Mutating a minibinder against DegU

The target was the transcriptional regulatory protein DegU from Pontiella, or possibly a single domain of it. Its binding site was a patch of helices, a strand and adjoining loops, where nonpolar side chains lay among charged ones.

Target sequence: MKPMNIWIVEDDAGYRRNLRASLELEDQVDVGRVFPACSEFFEALASEASPDVVLMDLGLPGMSGVEAIRKLSRIAPKVAVMVLTVFKEKEKVAAALKAGASGYLLKESDGPEIVQGLREVFADDLSPAVA

Starting sequence of the 70-residue minibinder: SREEEARRLVGLLEDLKALFEERRVPERAYLDVSVDLLRSLRRVHPPIFEEFRRRYPGSPSFREVFRRVQ

Predicted starting complex, target first:
């Protein structure tokens, strides 16, 4: 089966680099694009083939992650959103789920933990082929 | 204020319950987030927490959430 195509929106350059490196070790996912801001993400979305899933930090400067999810639900409803969060942001996660996010992932997670989180939400997309 | 925060938390909990019942969020995300919100509600405003708990005593959607908060 094809790897899940993932884009990442995260303003912290160190975390963004480490997250990409961790996921590039995982055969079940393919990191297509990474962005420091929602504006760059939406520009790319308008001009390129869409990802299967966006990993989106809720703590972005400028446009709130919740507002971005709401916009994405309108303009590209087939693109799923997984929220990147720390433990203390669960109120923001609840708002993101209401806005259309499919689930969340902890920023403390390593690559295998992120893949497991994606499998729990998108089992059909990451499941082994059934004969 | 604490009451305003508590009422916002109640609103979020009720919204998550509806989304879960509509199959629009996975069970794990629903449970994890709802448990955290409910613990925050109890911390922030115990009287409103007790009112919320009385409203949903046997709800299947909240049964596991309340169990985890004990």
């Amino acid at each position: 089966m094809k790897p899940m195509n993932i884009w990442i929106v995260e303003d912290d350059a160190g975390y963004r680099r480490n997250l990409r490196a961790s996921l590039e070790l995982e055969d079940q996912v393919d990191v297509g694009r990474v962005f420091p801001a929602c504006s760059e993400f939406f520009e790319a979305l308008a001009s390129e083939a869409s990802p299967d899933v966006v990993l989106m930090d809720l703590g972005l400067p400028g446009m709130s992650g919740v507002e971005a999810i709401r916009k994405l639900s309108r303009i590209a409803p087939k693109v799923a959103v997984m929220v990147l969060t720390v433990f203390k942001e669960k109120e923001k996660v609840a708002a993101a789920l209401k806005a259309g996010a499919s689930g969340y992932l902890l920023k403390e997670s390593d690559g295998p933990e992120i893949v497991q989180g994606l499998r729990e939400v998108f089992a059909d997309d990451l499941s082994p082929a059934v004969a | 204020s604490r009451e305003e925060e508590a009422r916002r938390l109640v609103g979020l909990l009720e919204d998550l319950k509806a989304l879960f019942e509509e199959r629009r969020v996975p069970e794990r995300a629903y449970l994890d987030v709802s448990v955290d919100l409910l613990r925050s509600l109890r911390r922030v405003h115990p009287p409103i927490f007790e009112e919320f708990r009385r409203r949903y005593p046997g709800s299947p959607s909240f049964r596991e959430v309340f169990r985890r908060v004990q």

All structures and effects on binding described here were computed, and none was measured in a laboratory.

In the starting model, the binder's first helix lay along target Glu91, Ala94, Leu97 and Lys98. Its second helix reached target residues including Lys90, Tyr104 and Glu120, and the loop between the two helices met target Leu97 and Val121. Each candidate was made by mutating the template, meaning the best binder so far, and was then compared with it.

The first candidate combined Asp15Tyr, Arg28His and Asp32Lys. In the template, Asp15 formed a salt bridge with target Lys98, Arg28 formed another with target Glu120, and Asp32 hydrogen-bonded to target Tyr104. The candidate was predicted to lose heavily on binding, and it could not be placed reliably on the target. Removing two charge pairs while reversing a third charge was a plausible cause, although the three effects could not be separated.

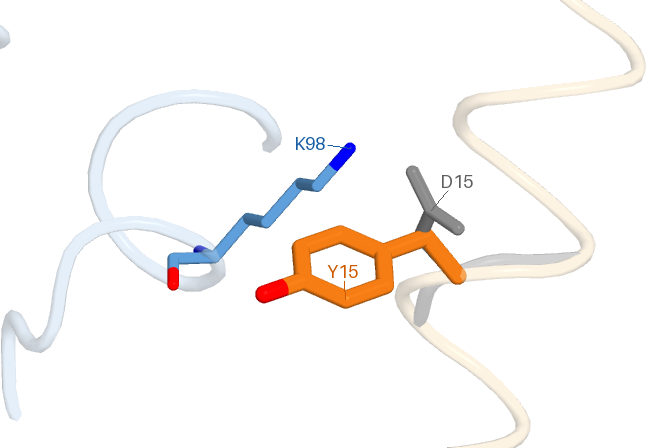
Asp15Tyr is shown near target Lys98, with the candidate laid onto the template's pose, the old side chain gray, the new one orange and the target blue. These views use one predicted model apiece and draw its polar contacts as dashes; the text goes by what most predictions agree on, which may be fewer bonds.

Phe49Tyr added a hydroxyl group to a residue in the binder's third helix that had no lasting contact with the target. Placed in the template, it left predicted binding about where it was. The tyrosine did not engage the target either, which probably explained the tie, and the mutation was not kept.

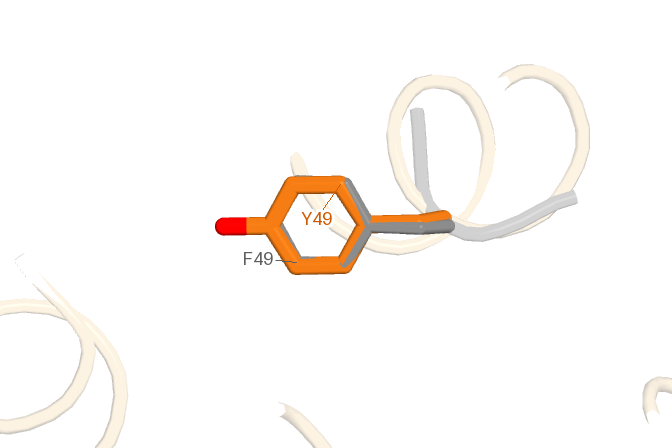
Phe49Tyr is shown, with no target residue near enough to draw.

Leu12Tyr replaced a first-helix leucine that rested against target Glu91. The computed verdict was beneficial, and this candidate became the template. The tyrosine lay against target Ala94 and Ala95. Alanines leave a shallow, nonpolar surface on a helix, and a broad aromatic ring may have covered it better than leucine could.

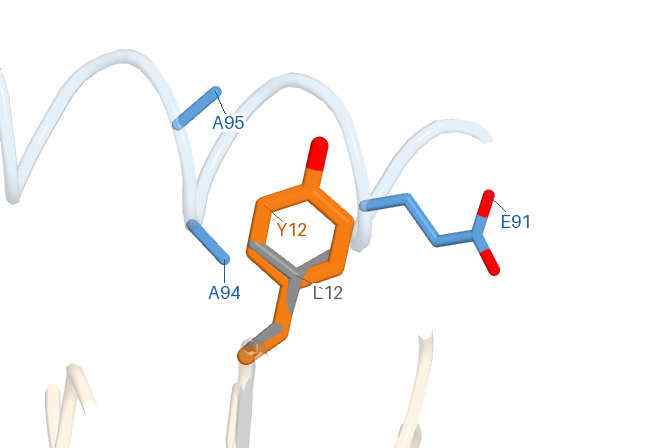
Leu12Tyr is shown with target Glu91, Ala94 and Ala95.

Asp32Ala removed a second-helix carboxylate that, in the new template, only grazed target Tyr104. This candidate was expected to bind far more weakly. Alanine grazed the same tyrosine, so the contacts did not explain the loss. The negative charge may have mattered, since charges act at a distance and target Lys88 lay nearby.

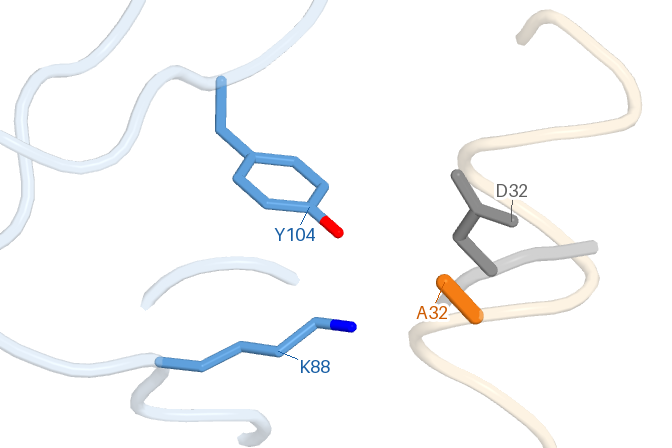
Asp32Ala is shown with target Lys88 and Tyr104.

Asp15Leu, Leu16Val and Pro26Met came together. Asp15 had paired with target Lys98, Leu16 had rested on target Ala94 and Leu97, and Pro26, in the loop, had lightly brushed target Ser102. Against the template, the candidate lost by a wide margin on predicted binding, and no dependable bound arrangement emerged. The missing salt bridge and the shorter nonpolar side chain at position 16 could both have contributed, while the methionine's role remained unknown.

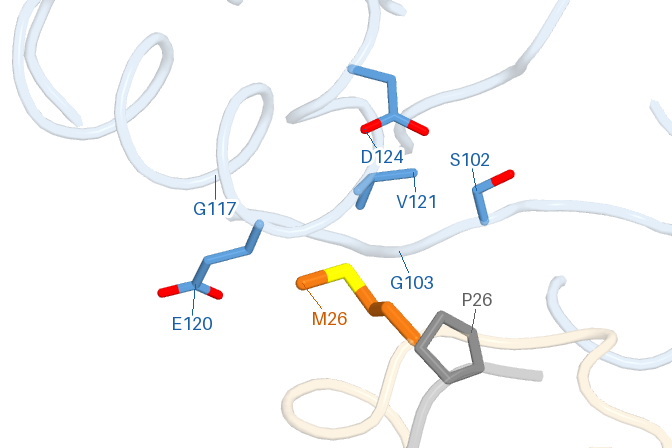
Pro26Met is shown among target residues including Ser102, Glu120 and Val121.

Arg23His altered a binder loop residue that had no regular partner on the target. In the template, it made little difference to modelled binding and was not carried forward. Histidine found no partner either, suggesting that the interface depended little on this side chain.

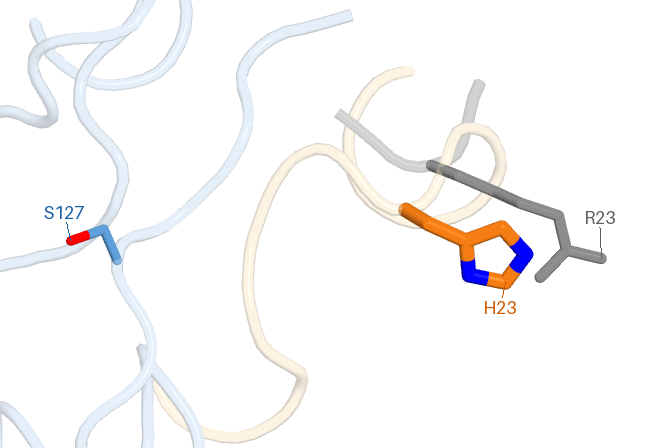
Arg23His is shown near target Ser127.

Asp15Glu lengthened by one methylene group the acidic side chain that lay against target Lys98 and paired with its charge. The predicted effect was strongly detrimental. Yet glutamate kept both the packing and the salt bridge, and binder Asp32 gained packing against target Tyr104, so the contacts offered no explanation. One possibility was that the site suited aspartate's shorter reach and lower flexibility. Conserving a charge did not guarantee a harmless mutation.

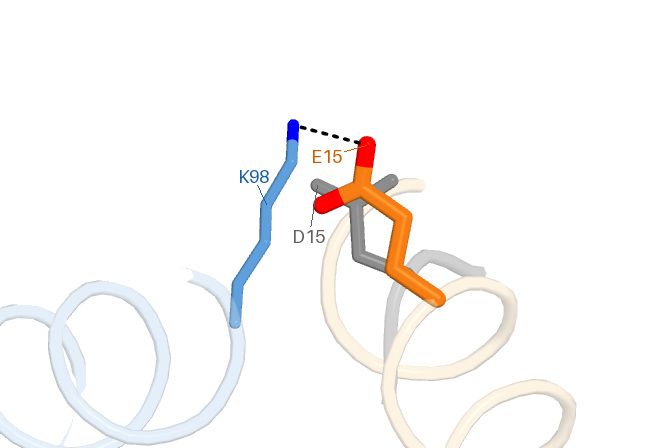
Asp15Glu is shown with target Lys98.

Arg8Lys, Asp15Gln and Leu16Lys all fell in the first helix. Arg8 and Asp15 had formed salt bridges with target Glu91 and Lys98, respectively, and Leu16 had covered target Ala94 and Leu97. Compared with the template, the candidate was expected to bind much more weakly, and its position on the target was uncertain. It had exchanged an acid for an amide beside the target's lysine and brought a positive charge to a nonpolar patch, either of which might have been costly.

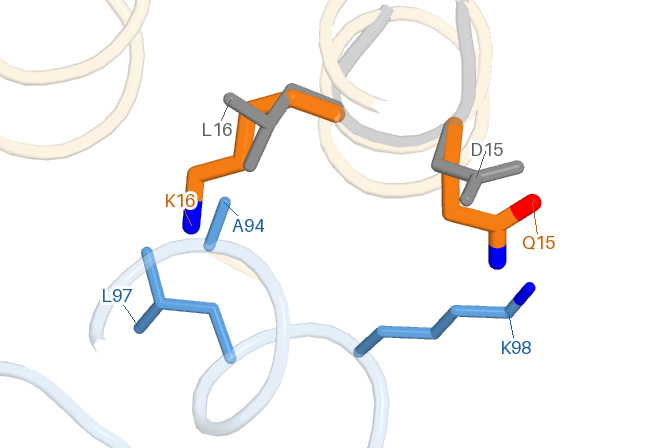
Leu16Lys and Asp15Gln are shown near target Ala94, Leu97 and Lys98, with the candidate laid onto the template's pose.

Leu9Ile moved the branch point of a first-helix side chain that leaned on target Glu91. It roughly tied with the template on predicted binding, and leucine stayed. Isoleucine made only faint contact with that glutamate, which suggested that close packing here contributed little.

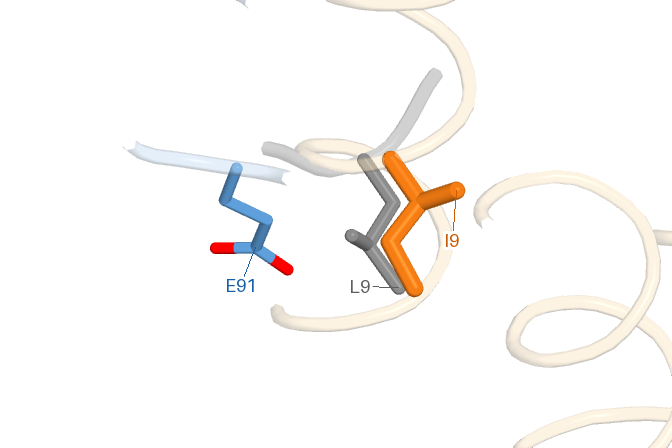
Leu9Ile is shown with target Glu91.

Arg28Gln neutralized the second-helix residue that formed a salt bridge with target Glu120. Placed in the template, it shifted computed binding unfavorably. Glutamine held no consistent contact with the target, probably because it lacked both the reach and the positive charge of arginine.

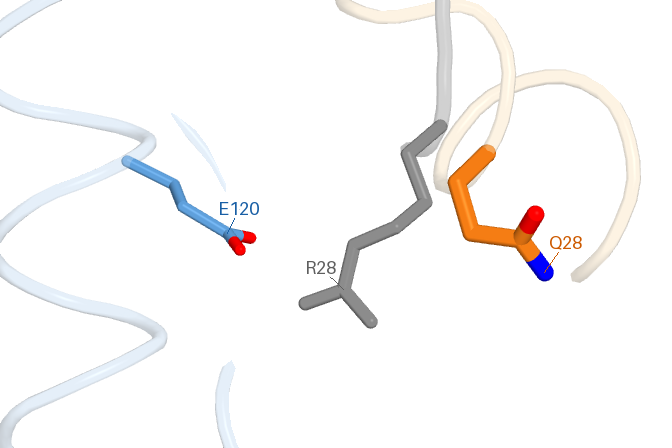
Arg28Gln is shown with target Glu120.

Asp32Asn replaced the aspartate that skimmed target Tyr104 with a neutral side chain of similar size. The modelled verdict was detrimental, even though asparagine formed a hydrogen bond to that tyrosine. Together with the larger loss for alanine, this suggested that a polar group helped at position 32 but could not fully replace a negative charge.

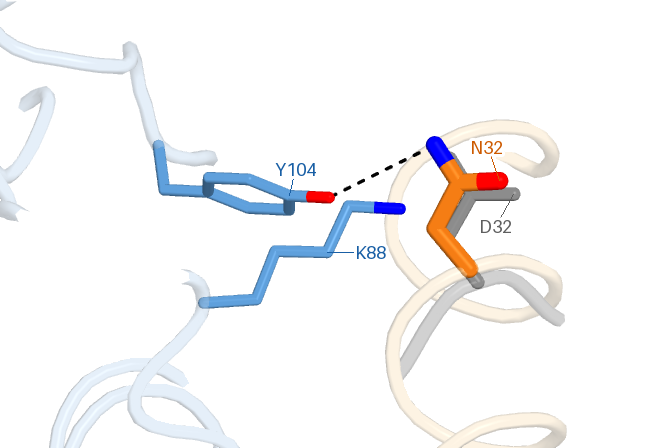
Asp32Asn is shown with target Lys88 and Tyr104.

Another candidate carried Arg8Val, Leu9Phe and Leu19His in the first helix. Arg8 had paired with target Glu91, Leu9 had leaned on that same residue, and Leu19 had touched target Leu97. Much weaker binding was predicted. The binder adopted a different pose, with Val8 lacking a stable contact, Phe9 against target Phe87 and His19 against target Glu91. Losing a salt bridge and a nonpolar contact together may have unseated the helix, though no single mutation could be blamed.

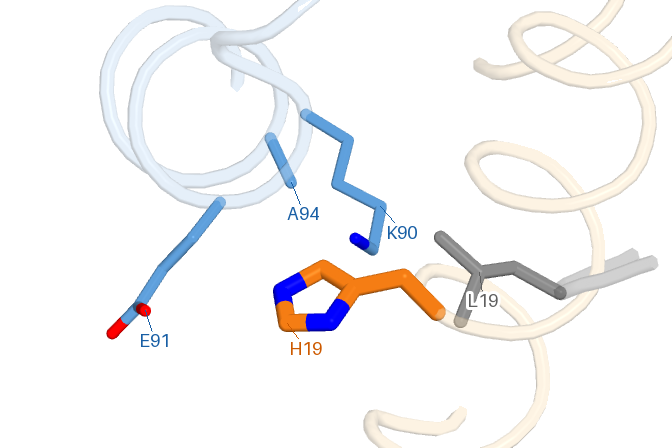
Leu19His is shown near target Lys90, Glu91 and Ala94, with the template laid onto the candidate's pose.

Asp36Lys reversed the charge of a second-helix residue that lay against target Lys90. Against the template, it was predicted to lose badly on binding, and the binder had no well-defined placement. Repulsion between the new lysine and the target's lysine was the likely reason.

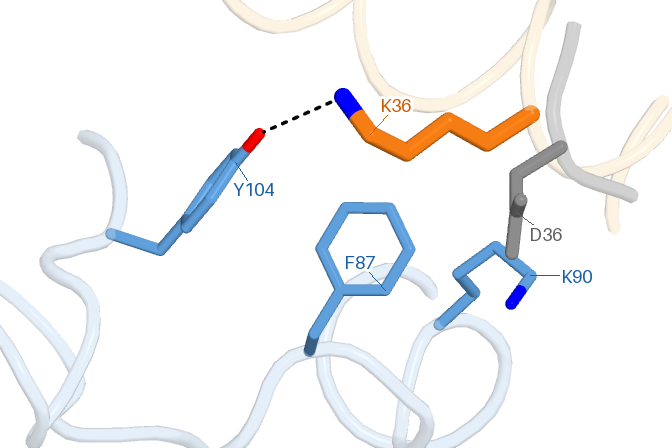
Asp36Lys is shown with target Phe87, Lys90 and Tyr104.

Arg8Ala, Leu19Glu and Leu37Phe were tried as a set. Arg8 had formed its salt bridge with target Glu91, Leu19 had met target Leu97, and Leu37 had pressed on target Glu91 from the second helix. Together they shifted predicted binding sharply for the worse, leaving no trustworthy pose from which to read contacts. A lost charge pair, an acid facing a nonpolar side chain and a bulkier ring were all possible causes.

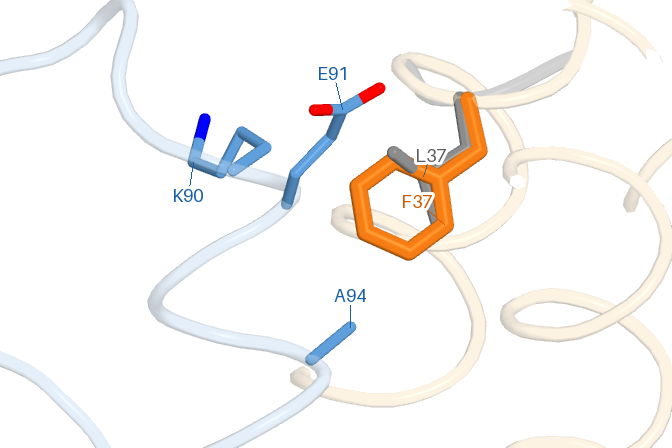
Leu37Phe is shown near target Lys90, Glu91 and Ala94, with the candidate laid onto the template's pose.

Pro26Thr changed the loop proline that just brushed target Ser102. The computed verdict was strongly beneficial, and this candidate, which retained Leu12Tyr, became the template. The backbone of Thr26 hydrogen-bonded to the backbone of target Ser102, and the residue nestled against target Glu120 and Val121. Elsewhere, binder Ala29 gained packing against target Leu97 and binder Asp32 against target Tyr104, while binder Leu9 and Leu16 lost theirs against target Glu91 and Ala94, respectively.

Proline has no backbone amide hydrogen to donate and restricts the shape of a loop. Replacing it probably allowed the new hydrogen bond, while threonine's compact side chain suited the space alongside. Methionine had also supplied an amide hydrogen, but it was longer and had come with two other mutations.

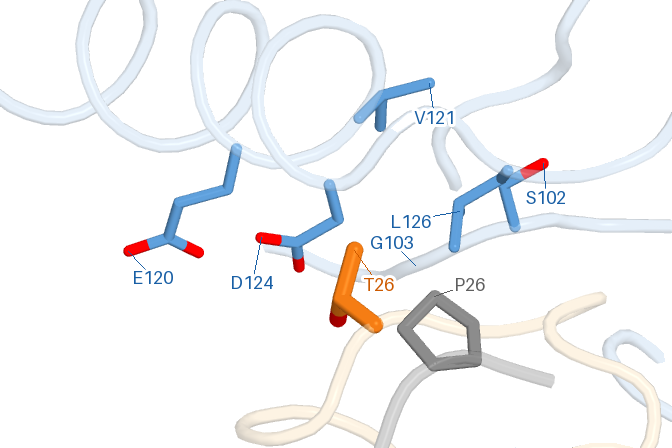
Pro26Thr is shown among target residues including Ser102, Gly103, Glu120 and Val121.

Ala18Thr, Asp32Glu and Arg43Glu followed. Ala18 in the first helix and Arg43 in the second had no persistent target contacts, whereas Asp32 now lay against target Tyr104 and hydrogen-bonded to it. The candidate was expected to bind about as tightly as the template and was not kept. Glu32 preserved both interactions, consistent with this position accepting either acid.

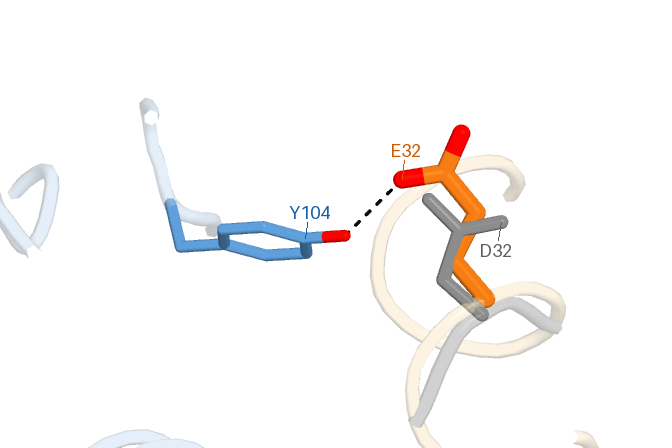
Asp32Glu is shown with target Tyr104.

Asp32Glu then appeared with Pro57Gly and Phe62Leu. Again only Asp32 had steadily engaged the target, at Tyr104, while Pro57 sat in a binder loop and Phe62 in the fourth helix. This combination won on predicted binding and became the template. Glu32 kept the hydrogen bond and the packing, binder Arg24 gained a backbone hydrogen bond to target Ser102, and binder Ala29 lost its packing against target Leu97. Since Asp32Glu had tied in different company, the two mutations outside the interface may have subtly adjusted the fold, but none of the three was tested alone.

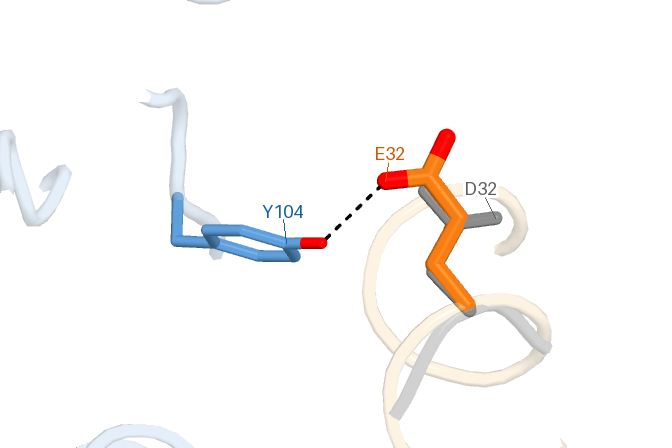
Asp32Glu is shown beside target Tyr104 in this candidate.

Thr26Arg put a long, charged side chain on the loop residue that bonded to the backbone of target Ser102 and rested against target Glu120 and Val121. In the template, it caused a large unfavorable shift in modelled binding. Arginine formed a salt bridge with target Glu120 but gave up threonine's backbone bond and packing. Binder Arg24 and Val25 also lost their interactions with target Ser102, and binder Asp36 lost a hydrogen bond to the backbone of target Lys90, although binder Leu16 regained target Ala94. Arginine was probably too large to let the loop sit closely, and the new charge pair did not appear to compensate.

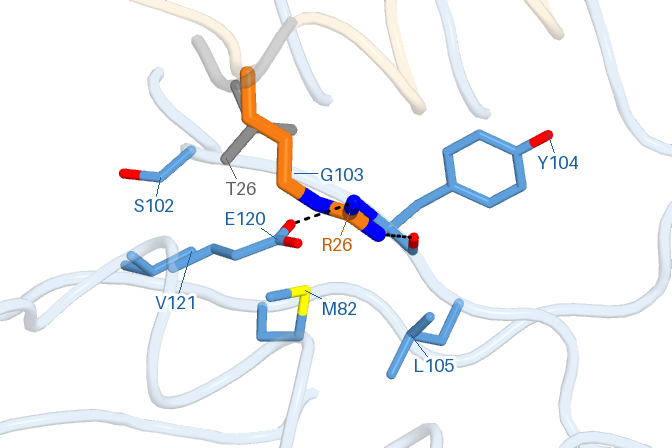
Thr26Arg is shown among target residues including Ser102, Tyr104, Glu120 and Val121.

The best design overall carried Leu12Tyr, Pro26Thr, Asp32Glu, Pro57Gly and Phe62Leu. It was predicted to bind far better than the starting design, and its interface was modelled with confidence.

Final sequence: SREEEARRLVGYLEDLKALFEERRVTERAYLEVSVDLLRSLRRVHPPIFEEFRRRYGGSPSLREVFRRVQ

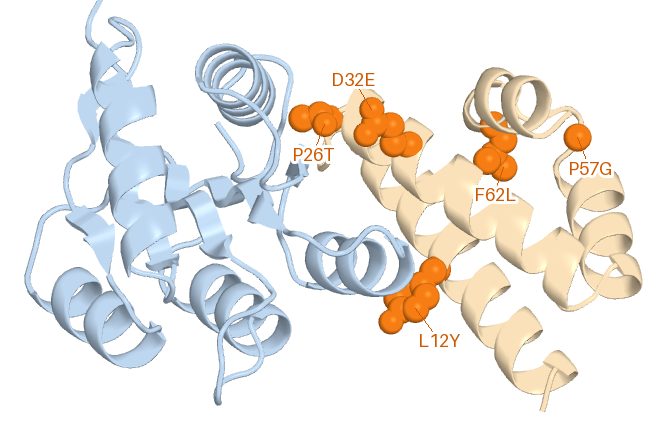
The whole final complex is shown with the target pale blue, the binder pale orange and the side chains that differ from the start as orange spheres.

Taken together, the predictions favored a binder that covered the target's nonpolar patch, with tyrosine at position 12 over target Ala94 and Ala95. Binder Leu16, Leu19 and Val25 gathered around target Leu97, and Val33 covered target Val93, Ala94 and Tyr104, though these four positions were never mutated alone. In the loop, the predictions favored a compact residue at position 26, such as threonine, that could bond to the backbone of target Ser102 while fitting against target Glu120 and Val121.

Around that center, the predictions favored aspartate specifically at binder position 15 for target Lys98, arginine at 28 for target Glu120, either acid at 32 beside target Tyr104, and aspartate over lysine at 36 beside target Lys90. Binder Arg8 paired with target Glu91, but it was only changed in combinations, so its own worth remained uncertain. The single mutations at positions 9, 23 and 49 mattered little. The changes to avoid, as far as the predictions showed, were neutralizing or reversing the interface charges, lengthening Asp15, placing proline or arginine at position 26 and, less certainly, putting charged or polar residues in place of Leu16 or Leu19.